Target: TNase-like domain-containing protein from Azospirillum.

Target sequence: MSRRMNLPSAALRGFHLIALAAMMMPLAGHATLAAEISVIAGDRIEVEGRDIHLWGVRAPEADALCYGNGQGEPCARVSHRLLEALIGKDEVICIVKDSGPDKPVSAQCSVDGADLGNLMITSGWATDDRAESAGFYELQEQAARTERVGMWKYR

Starting minibinder sequence: MIDIFDPDPDDFDNGADIIAYLTKAFKRMFSTPLSPDELDDLKAALDGIPDIIDRMSSIDDETRAFLREMLRALRQRLSRLMQRSRR

The predicted pose of the binder on its target:
């Protein structure tokens, strides 16, 4: 069994600094924690455990089918996957539009300066929630319907 | 750093690479106006993407269908923007 190195020298102080660096590896892990963003649906995200509804945006109905490749796919799943792709690992910036004690926060959110509500509705993978938005995205929705993009390709 | 206006086909190794490209193009088309030259370049770039999606064996049918729908939405919006810029 080799001799244990029990040195109080400057080299041991160097080991103390290395041990501090090793202890900082867990602290560096804490310091590198990014904001947690989960996409729940094409109109809902969770930021740091807070449920956020995209203001004025309504995802497709759960039973609506998309893609005509014989089997169809739930439009809601495509809507969800598009919002995930648009956010990726980028910072989401939200401006709260409405909140209350018994409802999710409703916010306009953007990534890279692009409004997520505009992206989702113009692409045809969400609709304007008129009751909430007073028609804020109505022109975007009407354009998507007219051009039959996204879910509008399937009625 | 993705150049949406002149993508290198050899840079697309998997579905994530195509998703990253298409999402950057999505964000760009809705952020600031594109010049006529940028519209032409983006059209040429997007016209090359269908072959990349179709030949990529590493993606499943569900992902391939999603990428096609994403690309279709981009190309339709681009067509509208190009028609406006010609007026």
């Amino acid at each position: 069994m080799s001799r244990r190195m029990n040195l109080p020298s400057a080299a041991l102080r160097g080991f103390h600094l290395i041990a501090l660096a090793a202890m900082m590896m867990p602290l560096a892990g804490h310091a590198t924690l990014a904001a947690e963003i989960s996409v729940i649906a094409g109109d809902r995200i969770e930021v740091e455990g807070r449920d956020i509804h995209l203001w004025g945006v309504r995802a497709p109905e759960a039973d609506a089918l998309c893609y005509g490749n014989g089997q169809g796919e739930p439009c809601a799943r495509v809507s969800h996957r598009l919002l995930e792709a648009l956010i990726g690992k980028d910072e989401v910036i939200c401006i709260v539009k409405d909140s209350g004690p018994d409802k999710p926060v409703s916010a306009q959110c953007s990534v890279d300066g692009a409004d997520l509500g505009n992206l989702m509705i113009t692409s045809g993978w969400a609709t304007d929630d008129r009751a909430e938005s007073a028609g804020f995205y109505e022109l975007q929705e009407q354009a998507a319907r007219t051009e039959r993009v996204g879910m509008w390709k399937y009625r | 750093m993705i150049d949406i206006f002149d993508p290198d086909p050899d840079d697309f190794d998997n579905g994530a690479d195509i998703i990253a490209y298409l999402t950057k193009a999505f964000k760009r088309m809705f952020s600031t106006p594109l010049s006529p030259d940028e519209l032409d370049d983006l059209k040429a770039a997007l016209d090359g993407i269908p072959d990349i999606i179709d030949r990529m064996s590493s993606i499943d049918d569900e992902t391939r269908a999603f990428l096609r729908e994403m690309l279709r939405a981009l190309r339709q919006r681009l067509s509208r923007l190009m028609q406006r810029s010609r007026r």

All structures and outcomes below were predicted by computation, and none was checked by experiment.

## Variant 1

Changing the binder's lysine 27 to alanine, arginine 72 to asparagine and arginine 77 to lysine was predicted to be very harmful. Lys27 had formed salt bridges with target Asp90 and Asp112, and Arg72 had hydrogen-bonded to the target's Arg148 backbone. The variant could not be placed reliably, possibly because it gave up these interactions.

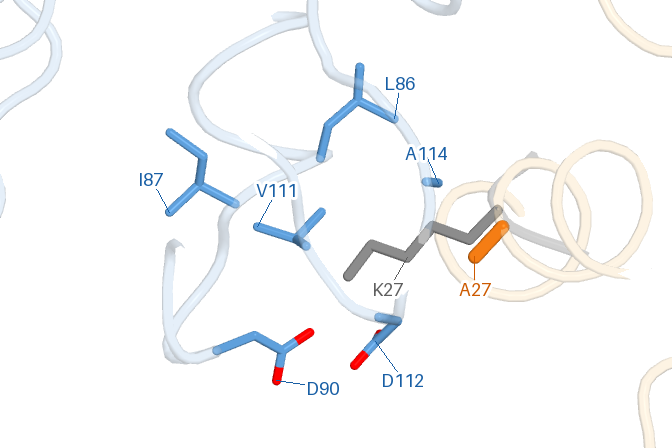
Lysine 27 (gray) to alanine (orange), overlaid on the earlier pose, with target residues including Leu86, Asp90 and Asp112 in blue. Each close-up shows one of several predicted models, with close polar atoms joined by dashes; only those that persist from model to model count as bonds in the text.

## Variant 2

With phenylalanine 66 to asparagine, glutamate 69 to asparagine and glutamine 76 to leucine, the binder greatly underperformed in silico. No dependable binding mode emerged. Phe66 had rested against target Val78, Arg81 and Leu82, a largely nonpolar surface that probably suited asparagine poorly.

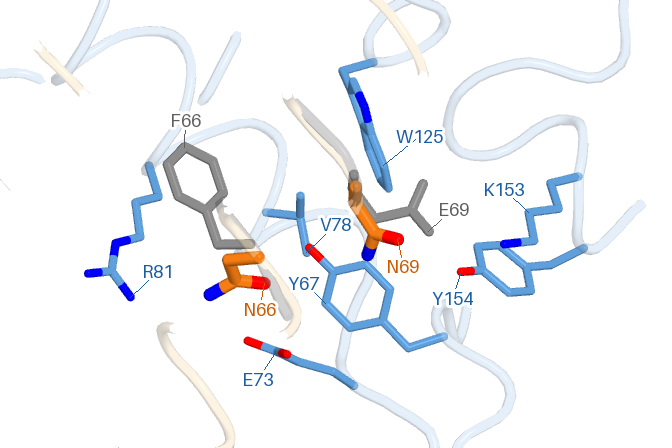
Phenylalanine 66 and glutamate 69 to asparagine, overlaid on the earlier pose near target Tyr67, Val78 and Lys153.

## Variant 3

Serine 31 to aspartate, alanine 65 to leucine and phenylalanine 66 to valine made the binder far inferior by the score. Its placement was uncertain. Valine may have underfilled the Phe66 site, and Asp31 may have been repelled by nearby target Asp112.

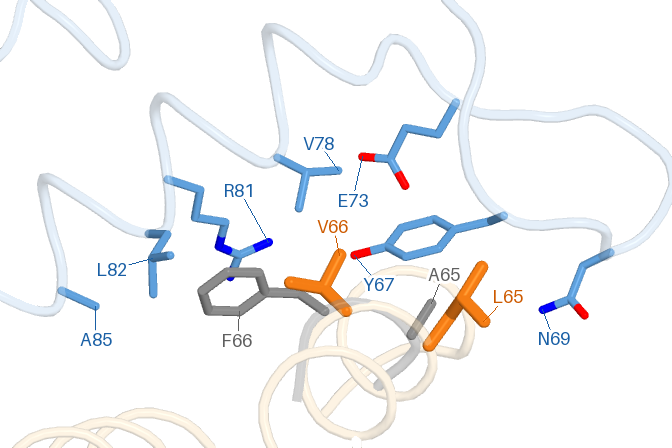
Phenylalanine 66 to valine and alanine 65 to leucine, overlaid on the earlier pose near target Tyr67, Val78 and Leu82.

## Variant 4

Lysine 27 to glutamate, glutamate 62 to aspartate and arginine 80 to methionine were together predicted to be highly harmful. The binder found no convincing position. Reversing the charge that faced target Asp90 and Asp112 was a plausible cause, though it was not tested alone.

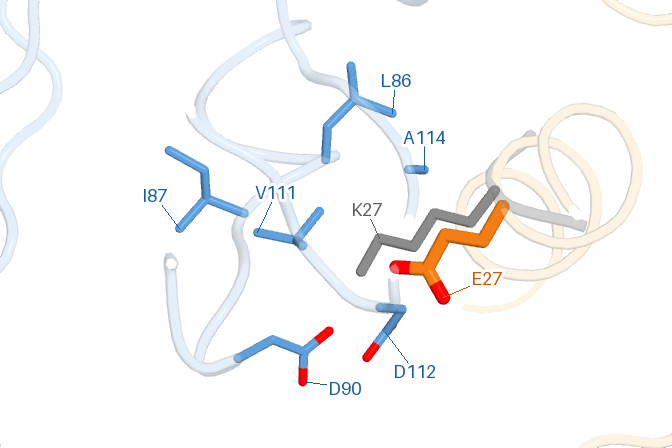
Lysine 27 to glutamate, overlaid on the earlier pose beside target Asp90 and Asp112.

## Variant 5

A binder carrying glutamate 62 to aspartate, alanine 65 to serine and phenylalanine 66 to leucine underperformed in silico. Asp62 preserved the salt bridge to target Arg77. However, Ser65 gave up packing against target Tyr67, and the smaller Leu66 reached target Arg81 and Leu82 but no longer Val78.

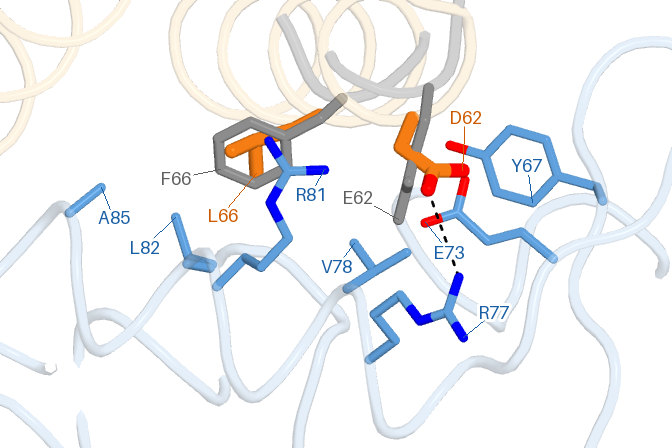
Phenylalanine 66 to leucine and glutamate 62 to aspartate, with target Arg77, Val78, Arg81 and Leu82.

## Variant 6

Alanine 65 to serine, glutamate 69 to threonine and arginine 72 to lysine outperformed the starting design in silico, and this variant became the running best. Thr69 lacked the old salt bridge to target Lys153, and Lys72 lost the hydrogen bond to target Arg148. The gain may instead have come from a shift of the binder, which brought its Phe26, Phe30 and Arg77 to target Leu82, Ser123 and Glu147, respectively.

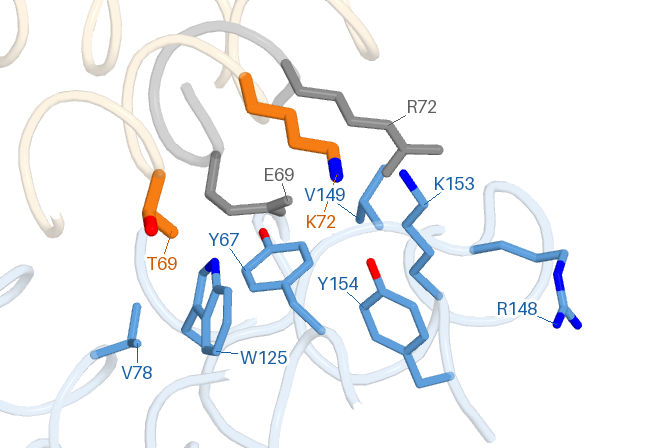
Glutamate 69 to threonine and arginine 72 to lysine, with target Val78, Arg148 and Lys153.

## Variant 7

On the new running best, isoleucine 19 to valine was predicted to be harmful. Either side chain only grazed target Ala85, and binder Thr69 gained packing against target Trp125, so the contacts did not explain the decline.

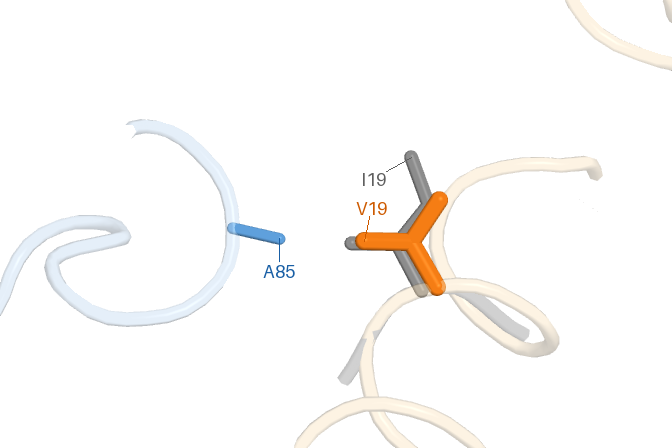
Isoleucine 19 to valine beside target Ala85.

## Variant 8

The single change of threonine 63 to valine was far inferior by the score. Binder Thr63 had made only glancing contact with target Arg81, yet the variant had no reliable placement. Swapping a hydroxyl for a methyl may have been unfavorable beside that charged residue.

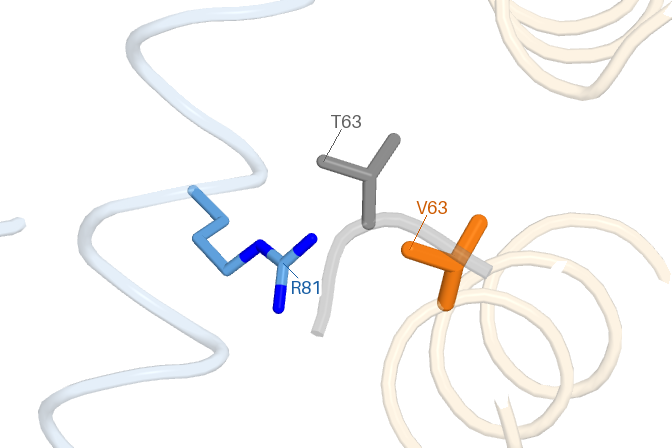
Threonine 63 to valine beside target Arg81.

## Variant 9

Combining threonine 23 to isoleucine, phenylalanine 30 to threonine and phenylalanine 66 to asparagine underperformed severely in silico. The binder sat differently: position 30 moved from target Thr122 and Ser123 to Ala85 and Gly88, and position 66 left target Arg81 and Leu82. The lost aromatic rings had probably helped set its orientation.

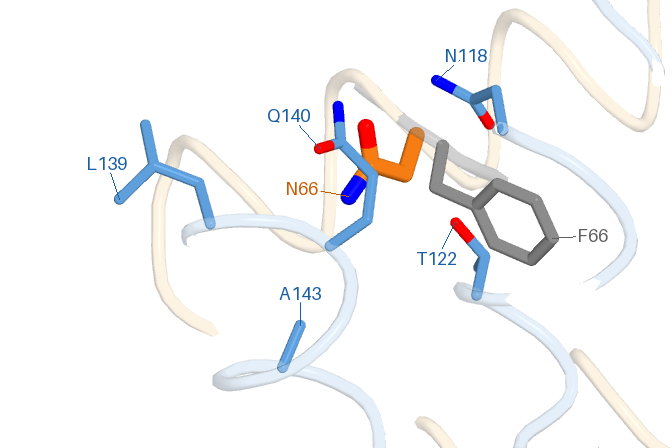
Phenylalanine 66 to asparagine, with the old binder overlaid on the new pose near target Asn118, Thr122 and Leu139.

## Variant 10

Alanine 73 to proline, arginine 77 to leucine and arginine 80 to asparagine were predicted to do considerable harm. The binder's Arg77 and Arg80 had both engaged target Glu147. Their removal, or proline's tendency to break a helix, could explain why no trustworthy complex was obtained.

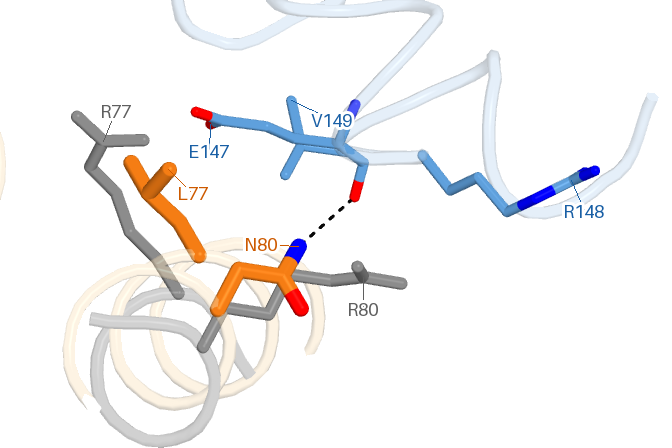
Arginine 80 to asparagine and arginine 77 to leucine, near target Glu147, Arg148 and Val149.

## Variant 11

Serine 31 to glutamate, glutamate 62 to aspartate and serine 65 to glycine left the binder markedly inferior by the score. Its position was unresolved. Asp62 had still reached target Arg77 in variant 5, so helix loosening by glycine or the added charge at position 31 may have mattered more.

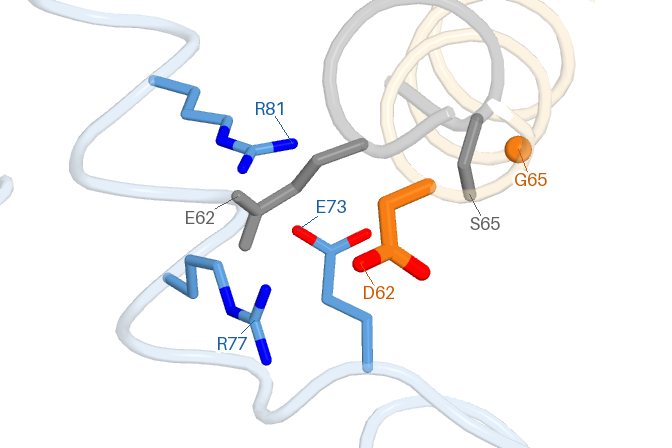
Glutamate 62 to aspartate and serine 65 to glycine, near target Glu73, Arg77 and Arg81.

## Variant 12

Phenylalanine 66 to methionine, made alone, greatly underperformed in silico. Without the ring that had lain against target Arg81 and Leu82, the binder had no well-defined placement. Methionine is also hydrophobic, which suggested that phenylalanine's flat, rigid shape mattered.

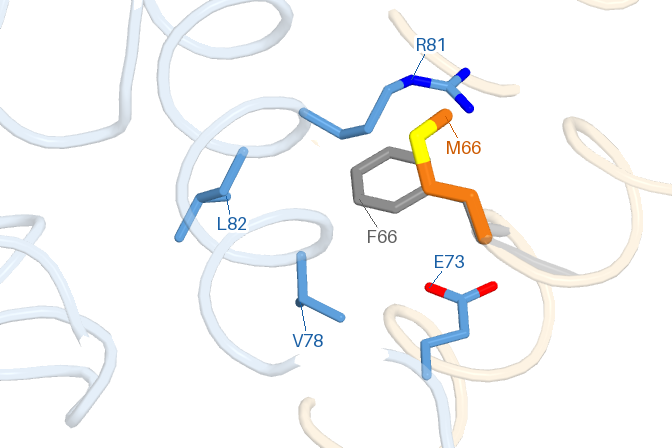
Phenylalanine 66 to methionine, overlaid on the earlier pose near target Val78, Arg81 and Leu82.

## Variant 13

Threonine 63 to aspartate, glutamine 76 to alanine and glutamine 83 to arginine were predicted to be helpful, and all were carried forward. In a shifted pose, Asp63 formed a salt bridge with target Arg81, as did Arg83 with target Glu147. Binder position 76 traded packing against target Lys153 for Glu147. Better charge pairing probably contributed, although no change was isolated.

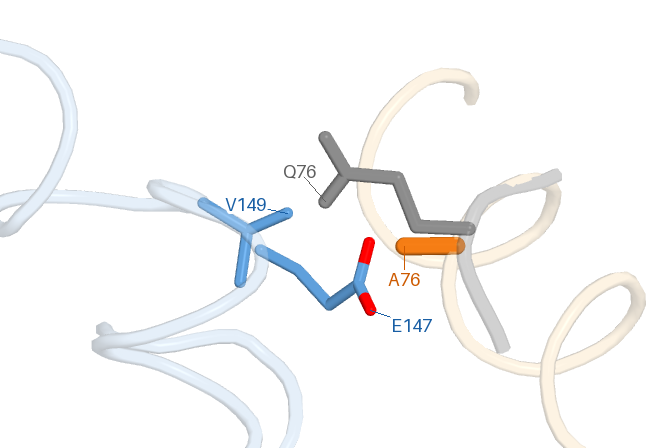
Glutamine 76 to alanine, with the old binder overlaid on the new pose near target Glu147 and Val149.

## Variant 14

Threonine 23 to alanine was superior by the score and joined the running best. Ala23 lost packing with target Ala85 but stayed against Leu86. Binder Lys27 regained packing with that leucine, and Thr69 hydrogen-bonded to target Trp125, suggesting that the smaller side chain let the helices settle better.

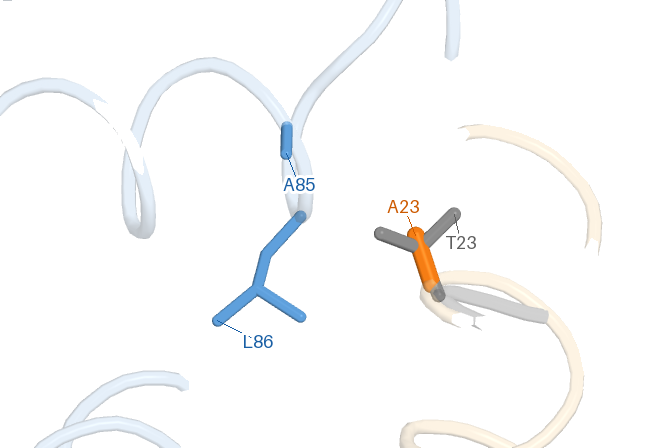
Threonine 23 to alanine beside target Ala85 and Leu86.

## Variant 15

Changing the binder's leucine 81 to valine was predicted to be very harmful. Neither residue consistently touched the target, but binder Lys27 lost packing with target Leu119, and Thr69 lost its hydrogen bond to target Trp125. The effect was presumably indirect, perhaps through valine's lower helix propensity or altered packing within the binder.

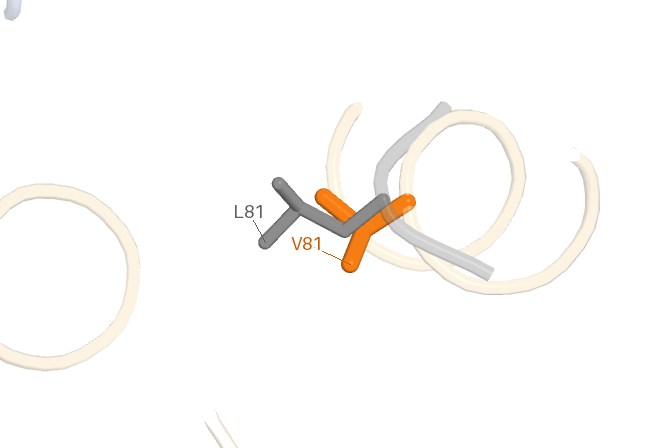
Leucine 81 to valine, with no target residue near enough to draw.

## Variant 16

With alanine 23 to leucine, lysine 27 to arginine and phenylalanine 30 to tyrosine, the binder was much inferior by the score. No credible arrangement was found. The replaced residues had fitted against a target surface including Leu86, Leu119 and Thr122, which the bulkier side chains may have overcrowded.

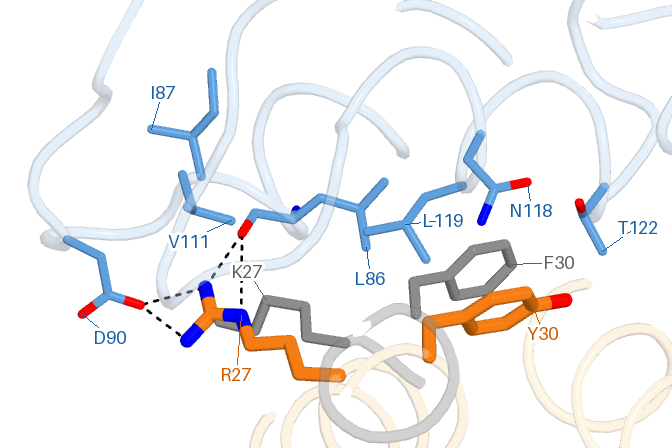
Lysine 27 to arginine and phenylalanine 30 to tyrosine, near target Leu86, Asp90, Leu119 and Thr122.

## Variant 17

Phenylalanine 26 to leucine, glutamate 62 to glutamine and phenylalanine 66 to tryptophan underperformed in silico by a wide margin. The binder shifted, with Leu26 missing target Ser123 and Trp66 missing target Leu82. Neutral Gln62 lay against target Gln71 instead of pairing with Arg77. Any of these losses could have contributed.

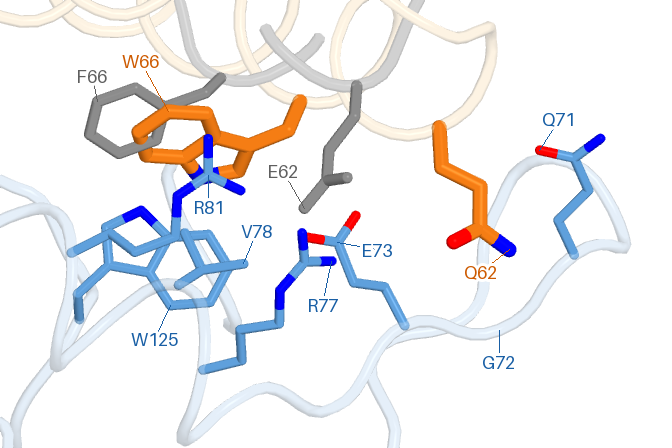
Phenylalanine 66 to tryptophan and glutamate 62 to glutamine, near target Gln71, Arg77, Val78 and Arg81.

## Final design

Variant 14, which also carried the changes from variants 6 and 13, was the overall best. It far outperformed the start in silico, and its interface was predicted with confidence.

Final sequence: MIDIFDPDPDDFDNGADIIAYLAKAFKRMFSTPLSPDELDDLKAALDGIPDIIDRMSSIDDEDRSFLRTMLKALRARLSRLMRRSRR

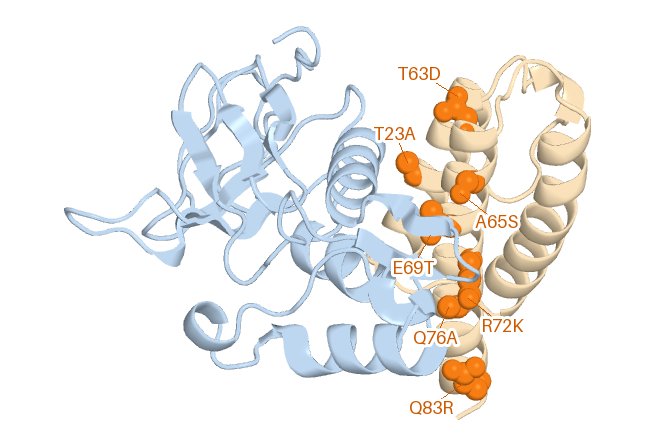
The final complex, with the target pale blue, the binder pale orange and side chains that differ from the start as orange spheres.

## What the predictions favored

On the binder's first helix, the predictions favored a small Ala23 against target Leu86, a positive Lys27 paired with target Asp90 and Asp112, and aromatic Phe26 and Phe30 around target Leu119. Of these positions, only 23 was changed alone.

On the third helix, they favored Phe66 against target Val78, Arg81 and Leu82, with complementary charges toward either end. Acidic Glu62 and Asp63 faced target Arg77 and Arg81, while basic Arg80 and Arg83 faced target Glu147. Small, polar Ser65 and Thr69 supplied hydrogen bonds to target Glu73 and Trp125.

The predictions argued against replacing binder Phe66 or Lys27, since every variant that did so underperformed. They also disfavored valine at binder positions 19, 63 and 81, where modest changes were costly despite little or no direct contact with the target.